Side-chain substitutions in a minibinder against a Cetobacterium DUF4252 protein

The site on this DUF4252 domain-containing protein from Cetobacterium posed a problem of mixed chemistry. Aliphatic side chains and tyrosines lay among amides and charged groups, so a binder had to cover nonpolar surface without leaving polar atoms buried and unpaired. All structures and binding outcomes described here were computed, and none was checked by experiment.

Target sequence: MKKILLFLFSLTLSASLLANSDNYNFPKLKEKMEKDGYKLEYVKKDEGFNFKKGDSHVEVTDYKTYAKLNDAIANSINLLEEKGFKLVTQECDFGNGILVFTNPSIKDYAFVLSANYKKNIMLNTGGSPKDVEFSVKTLQETLKPVKK

Starting binder sequence: MKLLRERLKTKKEALEFLRKNRGKIDPEIYKNAMEYVEKMSDEDFSKNKYVSLALQAMFPYEKQ

Folding the sequences together gives this model.
Amino acid sequence: MKKILLFLFSLTLSASLLANSDNYNFPKLKEKMEKDGYKLEYVKKDEGFNFKKGDSHVEVTDYKTYAKLNDAIANSINLLEEKGFKLVTQECDFGNGILVFTNPSIKDYAFVLSANYKKNIMLNTGGSPKDVEFSVKTLQETLKPVKK
Amino acid sequence: MKLLRERLKTKKEALEFLRKNRGKIDPEIYKNAMEYVEKMSDEDFSKNKYVSLALQAMFPYEKQ
């Protein structure tokens, strides 16, 4: 009895993890990121994934709902400004919000916060401008189309 | 854009912004955004300027 319930619970967790991976062509994403020197740091159940390359990082989080995504974006902006980051660019590209921040006290460093409101996904990435540009482009290129 | 120009300072402004741009997003996203703003008090919305920025981030800019 308990072993059957644990097995069914385990299948549910695996399906949720696969659904989160289902937003990206993950094998292609991982290959491109690793070729550029990133290492996959973790894949979190029902949340997303994280890559790291020295001081550069990429984190993708699936918030599931608009409300949680929008709150997370607002909270992230608040934290960035508390740490001395300044908003320098605000763009929208095909329904994705893109916010770029810099910090006068941290040379050669940019932080990008991007939201996909159709998938309720938040991307955050920081590092050298070159690393951030690479990661944003790579994630955009490997994001699966929105299903209707 | 460094000033976050044309921030939505009030709940009324945010609702008007959403209605004006309704056709630019998926209807379900529009519904969820309207509900999100409607649930906030005027005071909470005005104090949380970052909510305004997050709302605006999902819409294209006309100056392209």

In the starting model, the 64-residue binder used its second helix to meet target Y66, A67, N70, D71, Y117 and K118. Its fourth helix reached from target I73, I77 and E81 across to L87 and G97. Each step altered the binder and was judged against the baseline, the best design up to that point.

Step 1, A to G at position 57, was predicted to impair binding. In the fourth helix, alanine had formed a main-chain hydrogen bond with target G97, whereas glycine only grazed that area. Losing the methyl group probably cost both packing and helix stability.

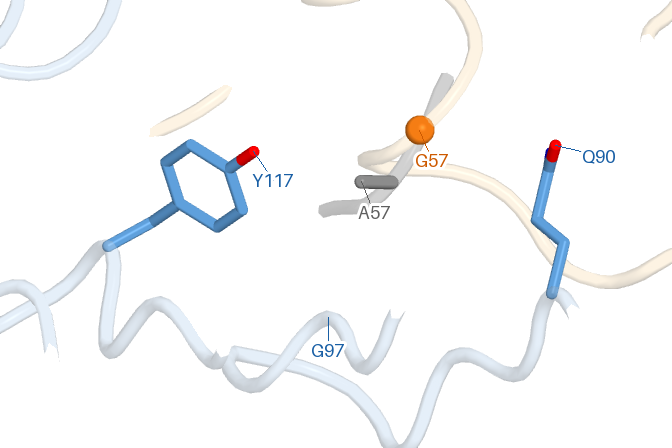
A to G at position 57, with the old side chain in gray, the new in orange, and target Q90, G97 and Y117 in blue. Throughout, dashed lines are the polar contacts of just the one model drawn; a bond that most other predictions lack is treated as absent in the text.

Step 2, L to I at position 53, left predicted binding about the same and was not kept. This fourth-helix residue retained target I77 but lost L87, while binder L4 gained contact with target Q90, perhaps in compensation.

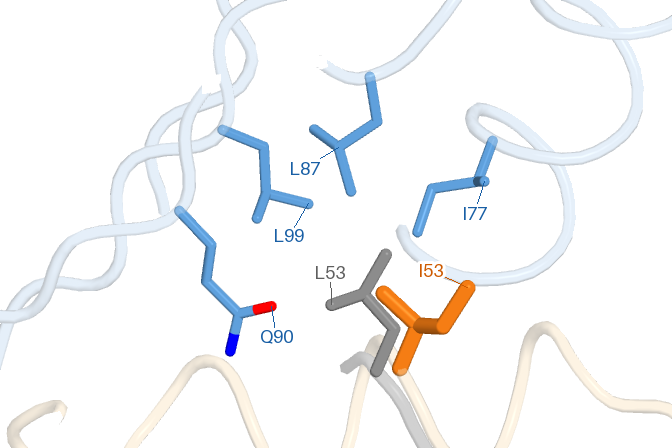
L to I at position 53, with target I77, L87, Q90 and L99.

Step 3 combined K to R at position 49, L to S at position 55 and A to T at position 57, for a predicted loss. No reliable bound arrangement emerged. Serine and threonine favor helices less than the residues they replaced, so the fourth helix may have suffered, but no single substitution could be blamed.

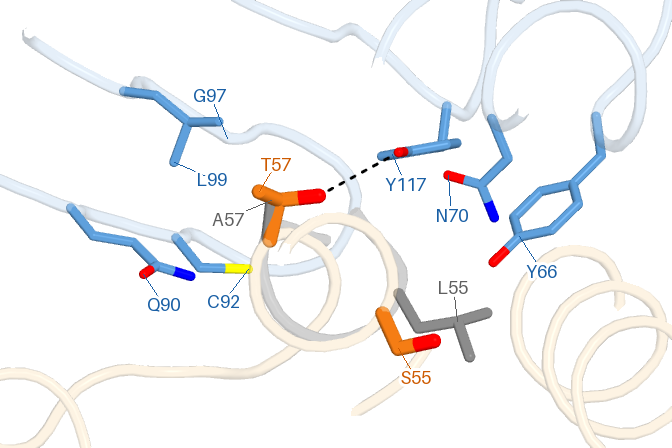
A to T at position 57 and L to S at position 55, with target Y66, N70, Q90 and G97.

In step 4, F to I at position 59, the predicted effect was negative. Both residues at this loop position only brushed target C92, and binder D26 gained a salt bridge to target K118. The contacts did not explain the loss.

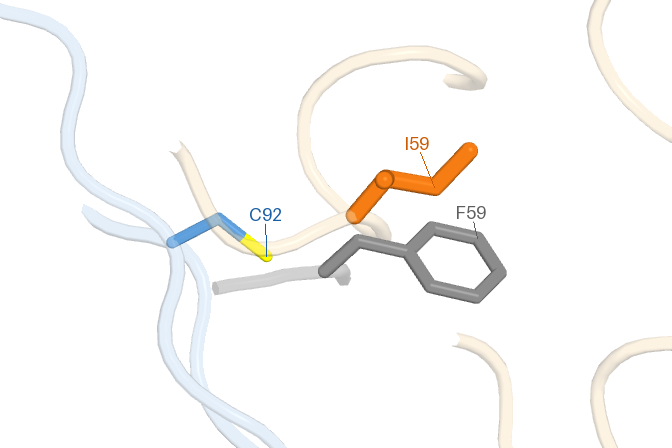
F to I at position 59, with target C92.

Step 5, A to H at position 54, gave a large predicted loss. This fourth-helix alanine had rested against target I73 while its backbone hydrogen-bonded to Y117. With histidine the binder could not be placed with confidence, suggesting too little room for a ring.

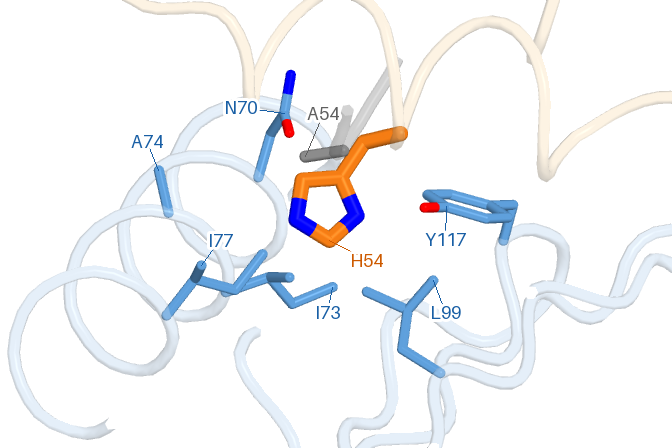
A to H at position 54, with target I73, A74, I77 and Y117.

Step 6, A to W at position 33, was predicted to impair binding severely. The alanine, in the second helix, had sat against target Y66, and the variant had no dependable docking geometry. The bulky indole probably kept the helix from approaching that tyrosine.

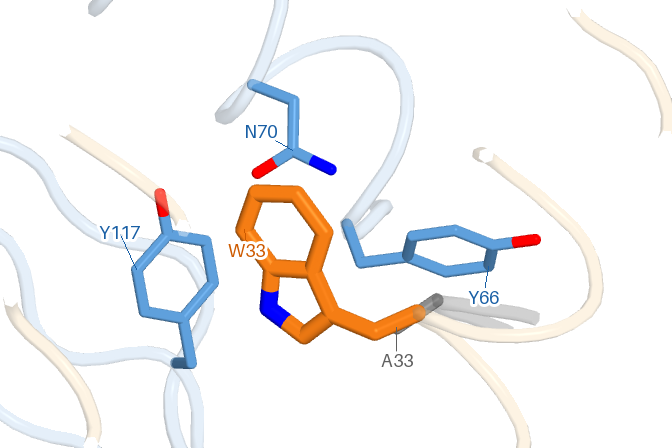
A to W at position 33, with target Y66, N70 and Y117.

Step 7 joined A to L at position 54, A to N at position 57 and Y to Q at position 61, and the predicted effect was negative. Leucine added contacts with target N70 and A74, asparagine hydrogen-bonded to target Q90 in place of the main-chain bond to G97, and position 61 stayed marginal. However, binder Y36 lost its hydrogen bond to target N70 and its packing against D71. The larger residues may have gained local contacts by displacing the second helix.

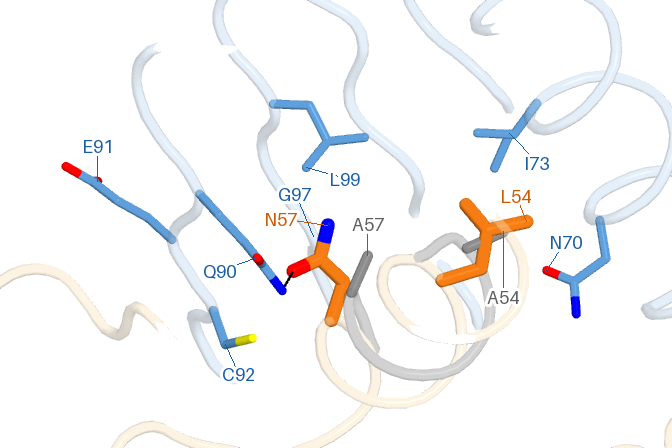
A to N at position 57 and A to L at position 54, with target N70, I73, Q90 and G97.

Step 8, M to V at position 58, was predicted to be roughly neutral, and the baseline stood. This fourth-helix residue kept target Y117 and exchanged Y66 for G95, apparently an even trade.

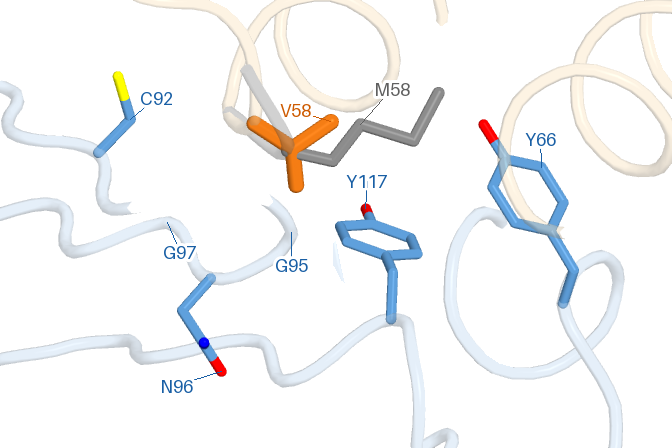
M to V at position 58, with target Y66, G95 and Y117.

Step 9 combined V to L at position 51, A to Y at position 54 and Y to Q at position 61, giving a large predicted loss. The complex could not be modelled reliably. Binder V51 and Y61 had scarcely met the target, so crowding by another ring at position 54 was a plausible cause, though not an isolated one.

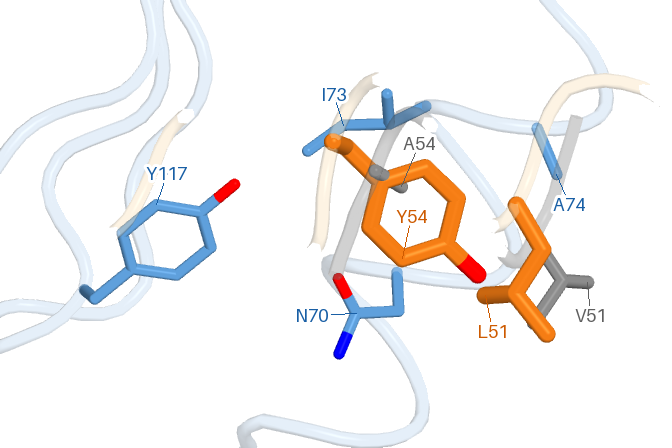
A to Y at position 54 and V to L at position 51, with target N70, I73, A74 and Y117.

Step 10, M to Q at position 58, was predicted to improve binding and became the baseline. Glutamine preserved methionine's packing against target Y66 and Y117 and added a hydrogen bond to Y66. Similar reach with a polar tip probably suited these tyrosines, which offer both a ring and a hydroxyl. A salt bridge from binder D26 to target K118 also appeared, although it had accompanied losses in steps 1 and 4.

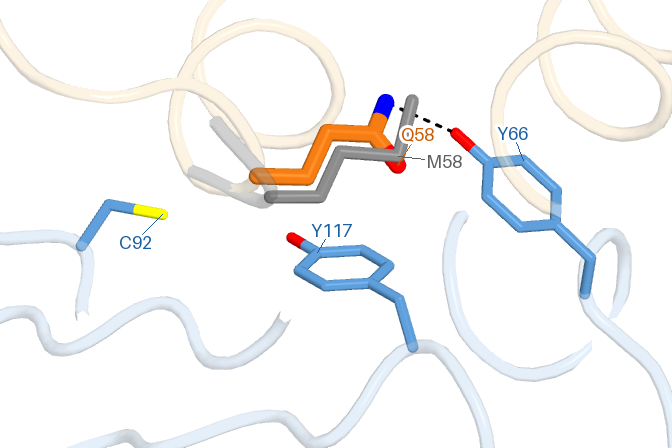
M to Q at position 58, with target Y66, C92 and Y117.

Step 11 introduced K to G at position 2, L to A at position 53 and L to G at position 55, and the predicted effect was strongly negative. Binder L53 had covered target I77, L87 and L99, while the other two made only glancing contact. The variant had no trustworthy placement, perhaps because it combined reduced nonpolar packing with a helix-weakening glycine at position 55.

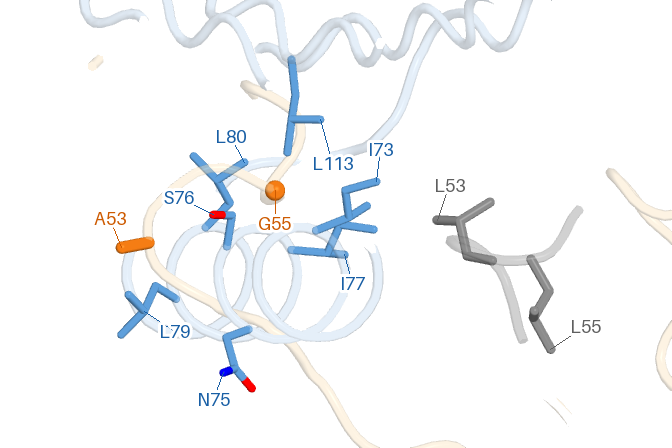
L to A at position 53 and L to G at position 55, with the variant laid onto the earlier design's pose, near target I73, I77 and L80.

Step 12, Y to D at position 36, produced a large predicted loss. From the second helix, tyrosine had lain across target Y66, A67, N70 and D71 and hydrogen-bonded to D71. Aspartate left the binding mode uncertain, probably because it removed the ring and brought a negative charge toward that acidic residue.

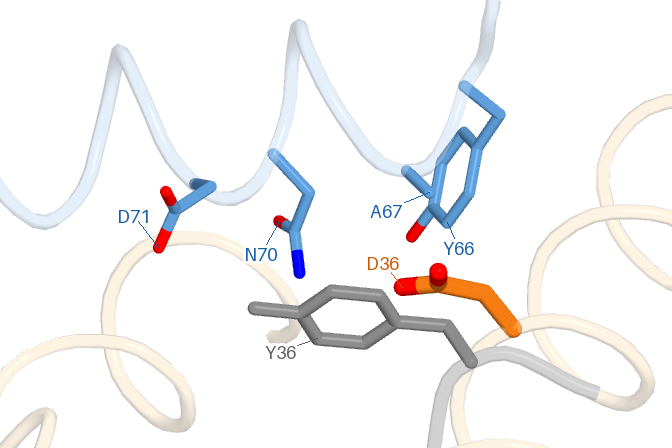
Y to D at position 36, with target Y66, A67, N70 and D71.

Step 13, M to Y at position 1, was predicted to impair binding. In the baseline, the terminal methionine nestled among target I77, E81, L87 and F101, with a backbone hydrogen bond to E81. Tyrosine lay against target V88 instead, suggesting that a flexible chain fitted this patch better than a rigid ring.

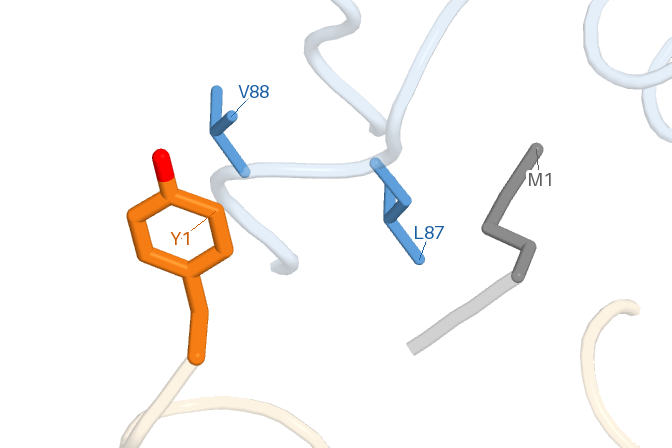
M to Y at position 1, with the old binder laid onto the new pose, near target L87 and V88.

Step 14, P to V at position 60, gave a predicted loss. Either loop residue only skimmed target C92, and binder Y61 gained contact with target Q90. The contacts offered no explanation, though proline may have helped by stiffening the loop.

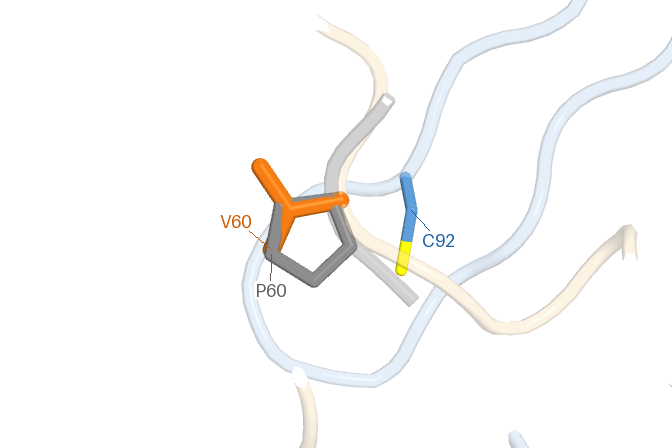
P to V at position 60, with target C92.

Step 15 repeated A to G at position 57, now beside binder Q58, and the predicted loss was large. Alanine had lightly touched a target patch that included Q90, N96, G97 and L99, and glycine no longer reached N96 or L99. As in step 1, the methyl group or alanine's helical preference seemed to matter.

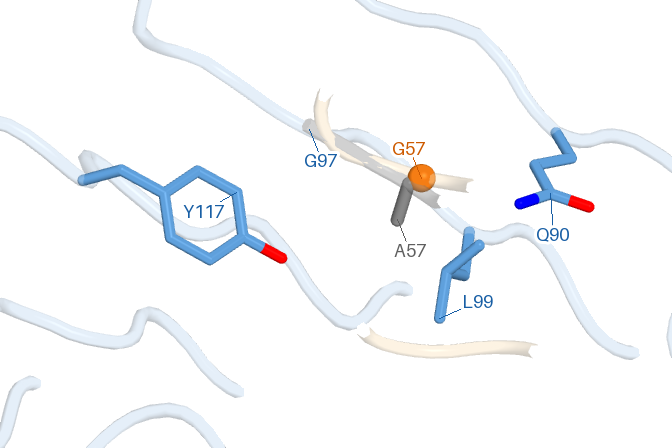
A to G at position 57, with target Q90, G97, L99 and Y117.

In step 16, N to D at position 48, the predicted effect was negative. The loop asparagine had grazed target A74 and N75, whereas aspartate made no persistent contact. Such light contacts explained little, although the new charge may have been unfavorable near the target's acidic residues.

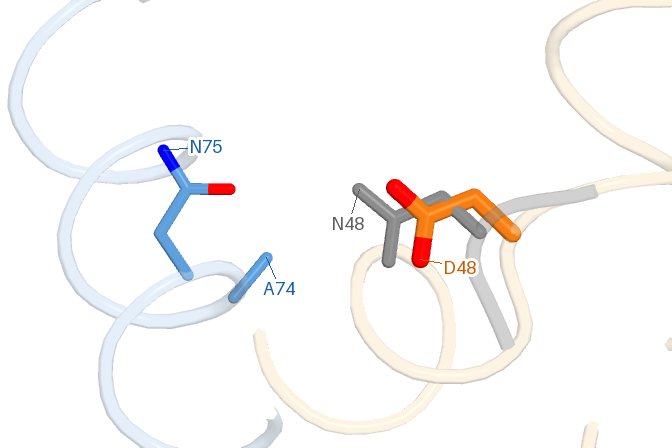
N to D at position 48, with target A74 and N75.

Step 17, I to V at position 29, gave a predicted gain and was carried forward. Valine kept the second helix's contacts with target Y117 and K118, and binder L55 now settled against target Y66. Trimming one carbon may have let the helices seat more closely.

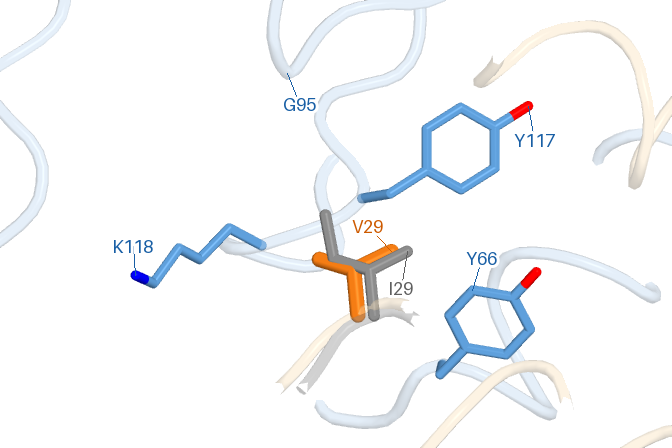
I to V at position 29, with target Y66, G95, Y117 and K118.

Step 18 combined K to E at position 12, L to T at position 53 and Y to P at position 61; the predicted effect was positive, and all three entered the baseline. Position 12, in the first helix, had no lasting target contact before or after. Threonine kept target I77 but gave up L87 and L99, and proline rested on target E91 where tyrosine had only brushed Q90. Binder L4 gained target V88, while binder L55 lost its packing against Y66. The gain could not be assigned to any one substitution.

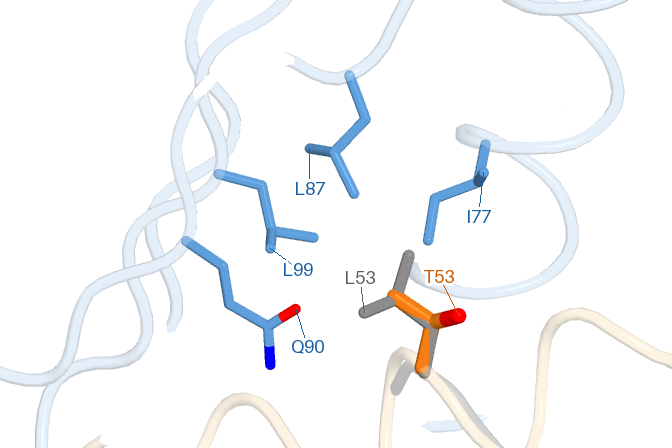
L to T at position 53, with target I77, L87, Q90 and L99.

Step 19, N to M at position 32, was predicted to impair binding greatly. Both residues lay against target Y66 from the second helix, but binder M1 lost its packing with target I77 and E81 and its hydrogen bond to E81. The longer side chain may have shifted the binder, since the local contacts did not account for the loss.

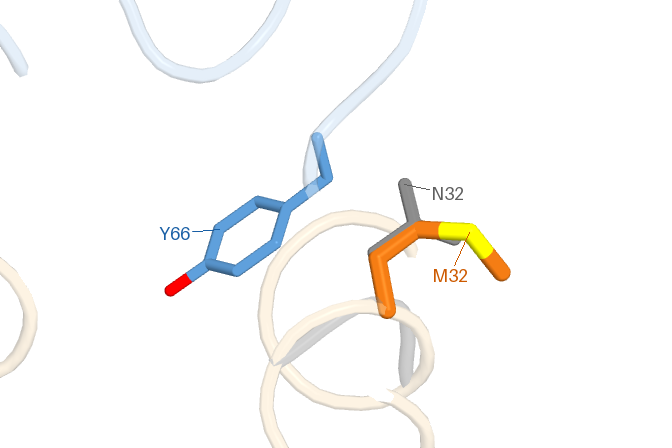
N to M at position 32, with target Y66.

The best design was that of step 18, which differed from the start by carrying E12, V29, T53, Q58 and P61. Its interface was modelled with confidence, and its predicted gain over the starting binder was large.

Final binder sequence: MKLLRERLKTKEEALEFLRKNRGKIDPEVYKNAMEYVEKMSDEDFSKNKYVSTALQAQFPPEKQ

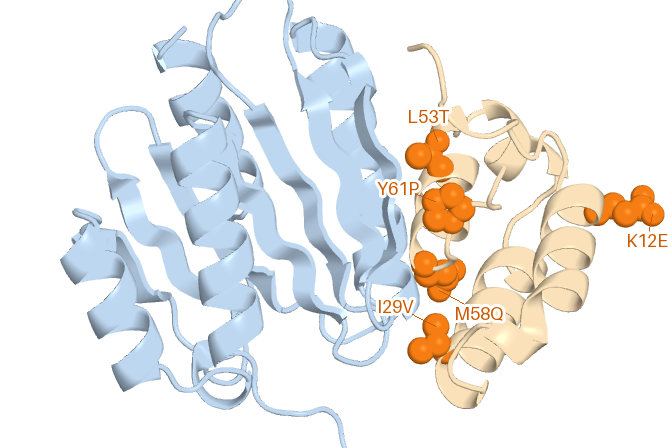
The whole final complex, with the target in pale blue, the binder in pale orange and the side chains that differ from the start as orange spheres.

Overall, the predictions favored a binder that paired close packing with polar bonds. Around target Y66, D71 and Y117, that meant tyrosine at position 36, a hydrogen-bonding glutamine at 58, a compact valine at 29, and asparagine over methionine at 32. Alanine was preferred at positions 33, 54 and 57, where the helices came close to the target. Methionine at position 1 covered the patch around target I77, L87 and F101, proline was preferred to valine at 60, and position 53 accepted leucine, isoleucine or, alongside other substitutions, threonine against I77. In the final model, binder K49 and Y50 bonded to target E81, binder D26 paired with target K118, and binder L4 lay along the target strand from L87 to Q90, although none of these was varied alone.

The predictions disfavored large rings at positions 33 and 54, glycine at 57, tyrosine at 1, isoleucine at 59 and aspartate at 36 or 48. They also argued against adding bulk for new local contacts when established ones elsewhere were lost.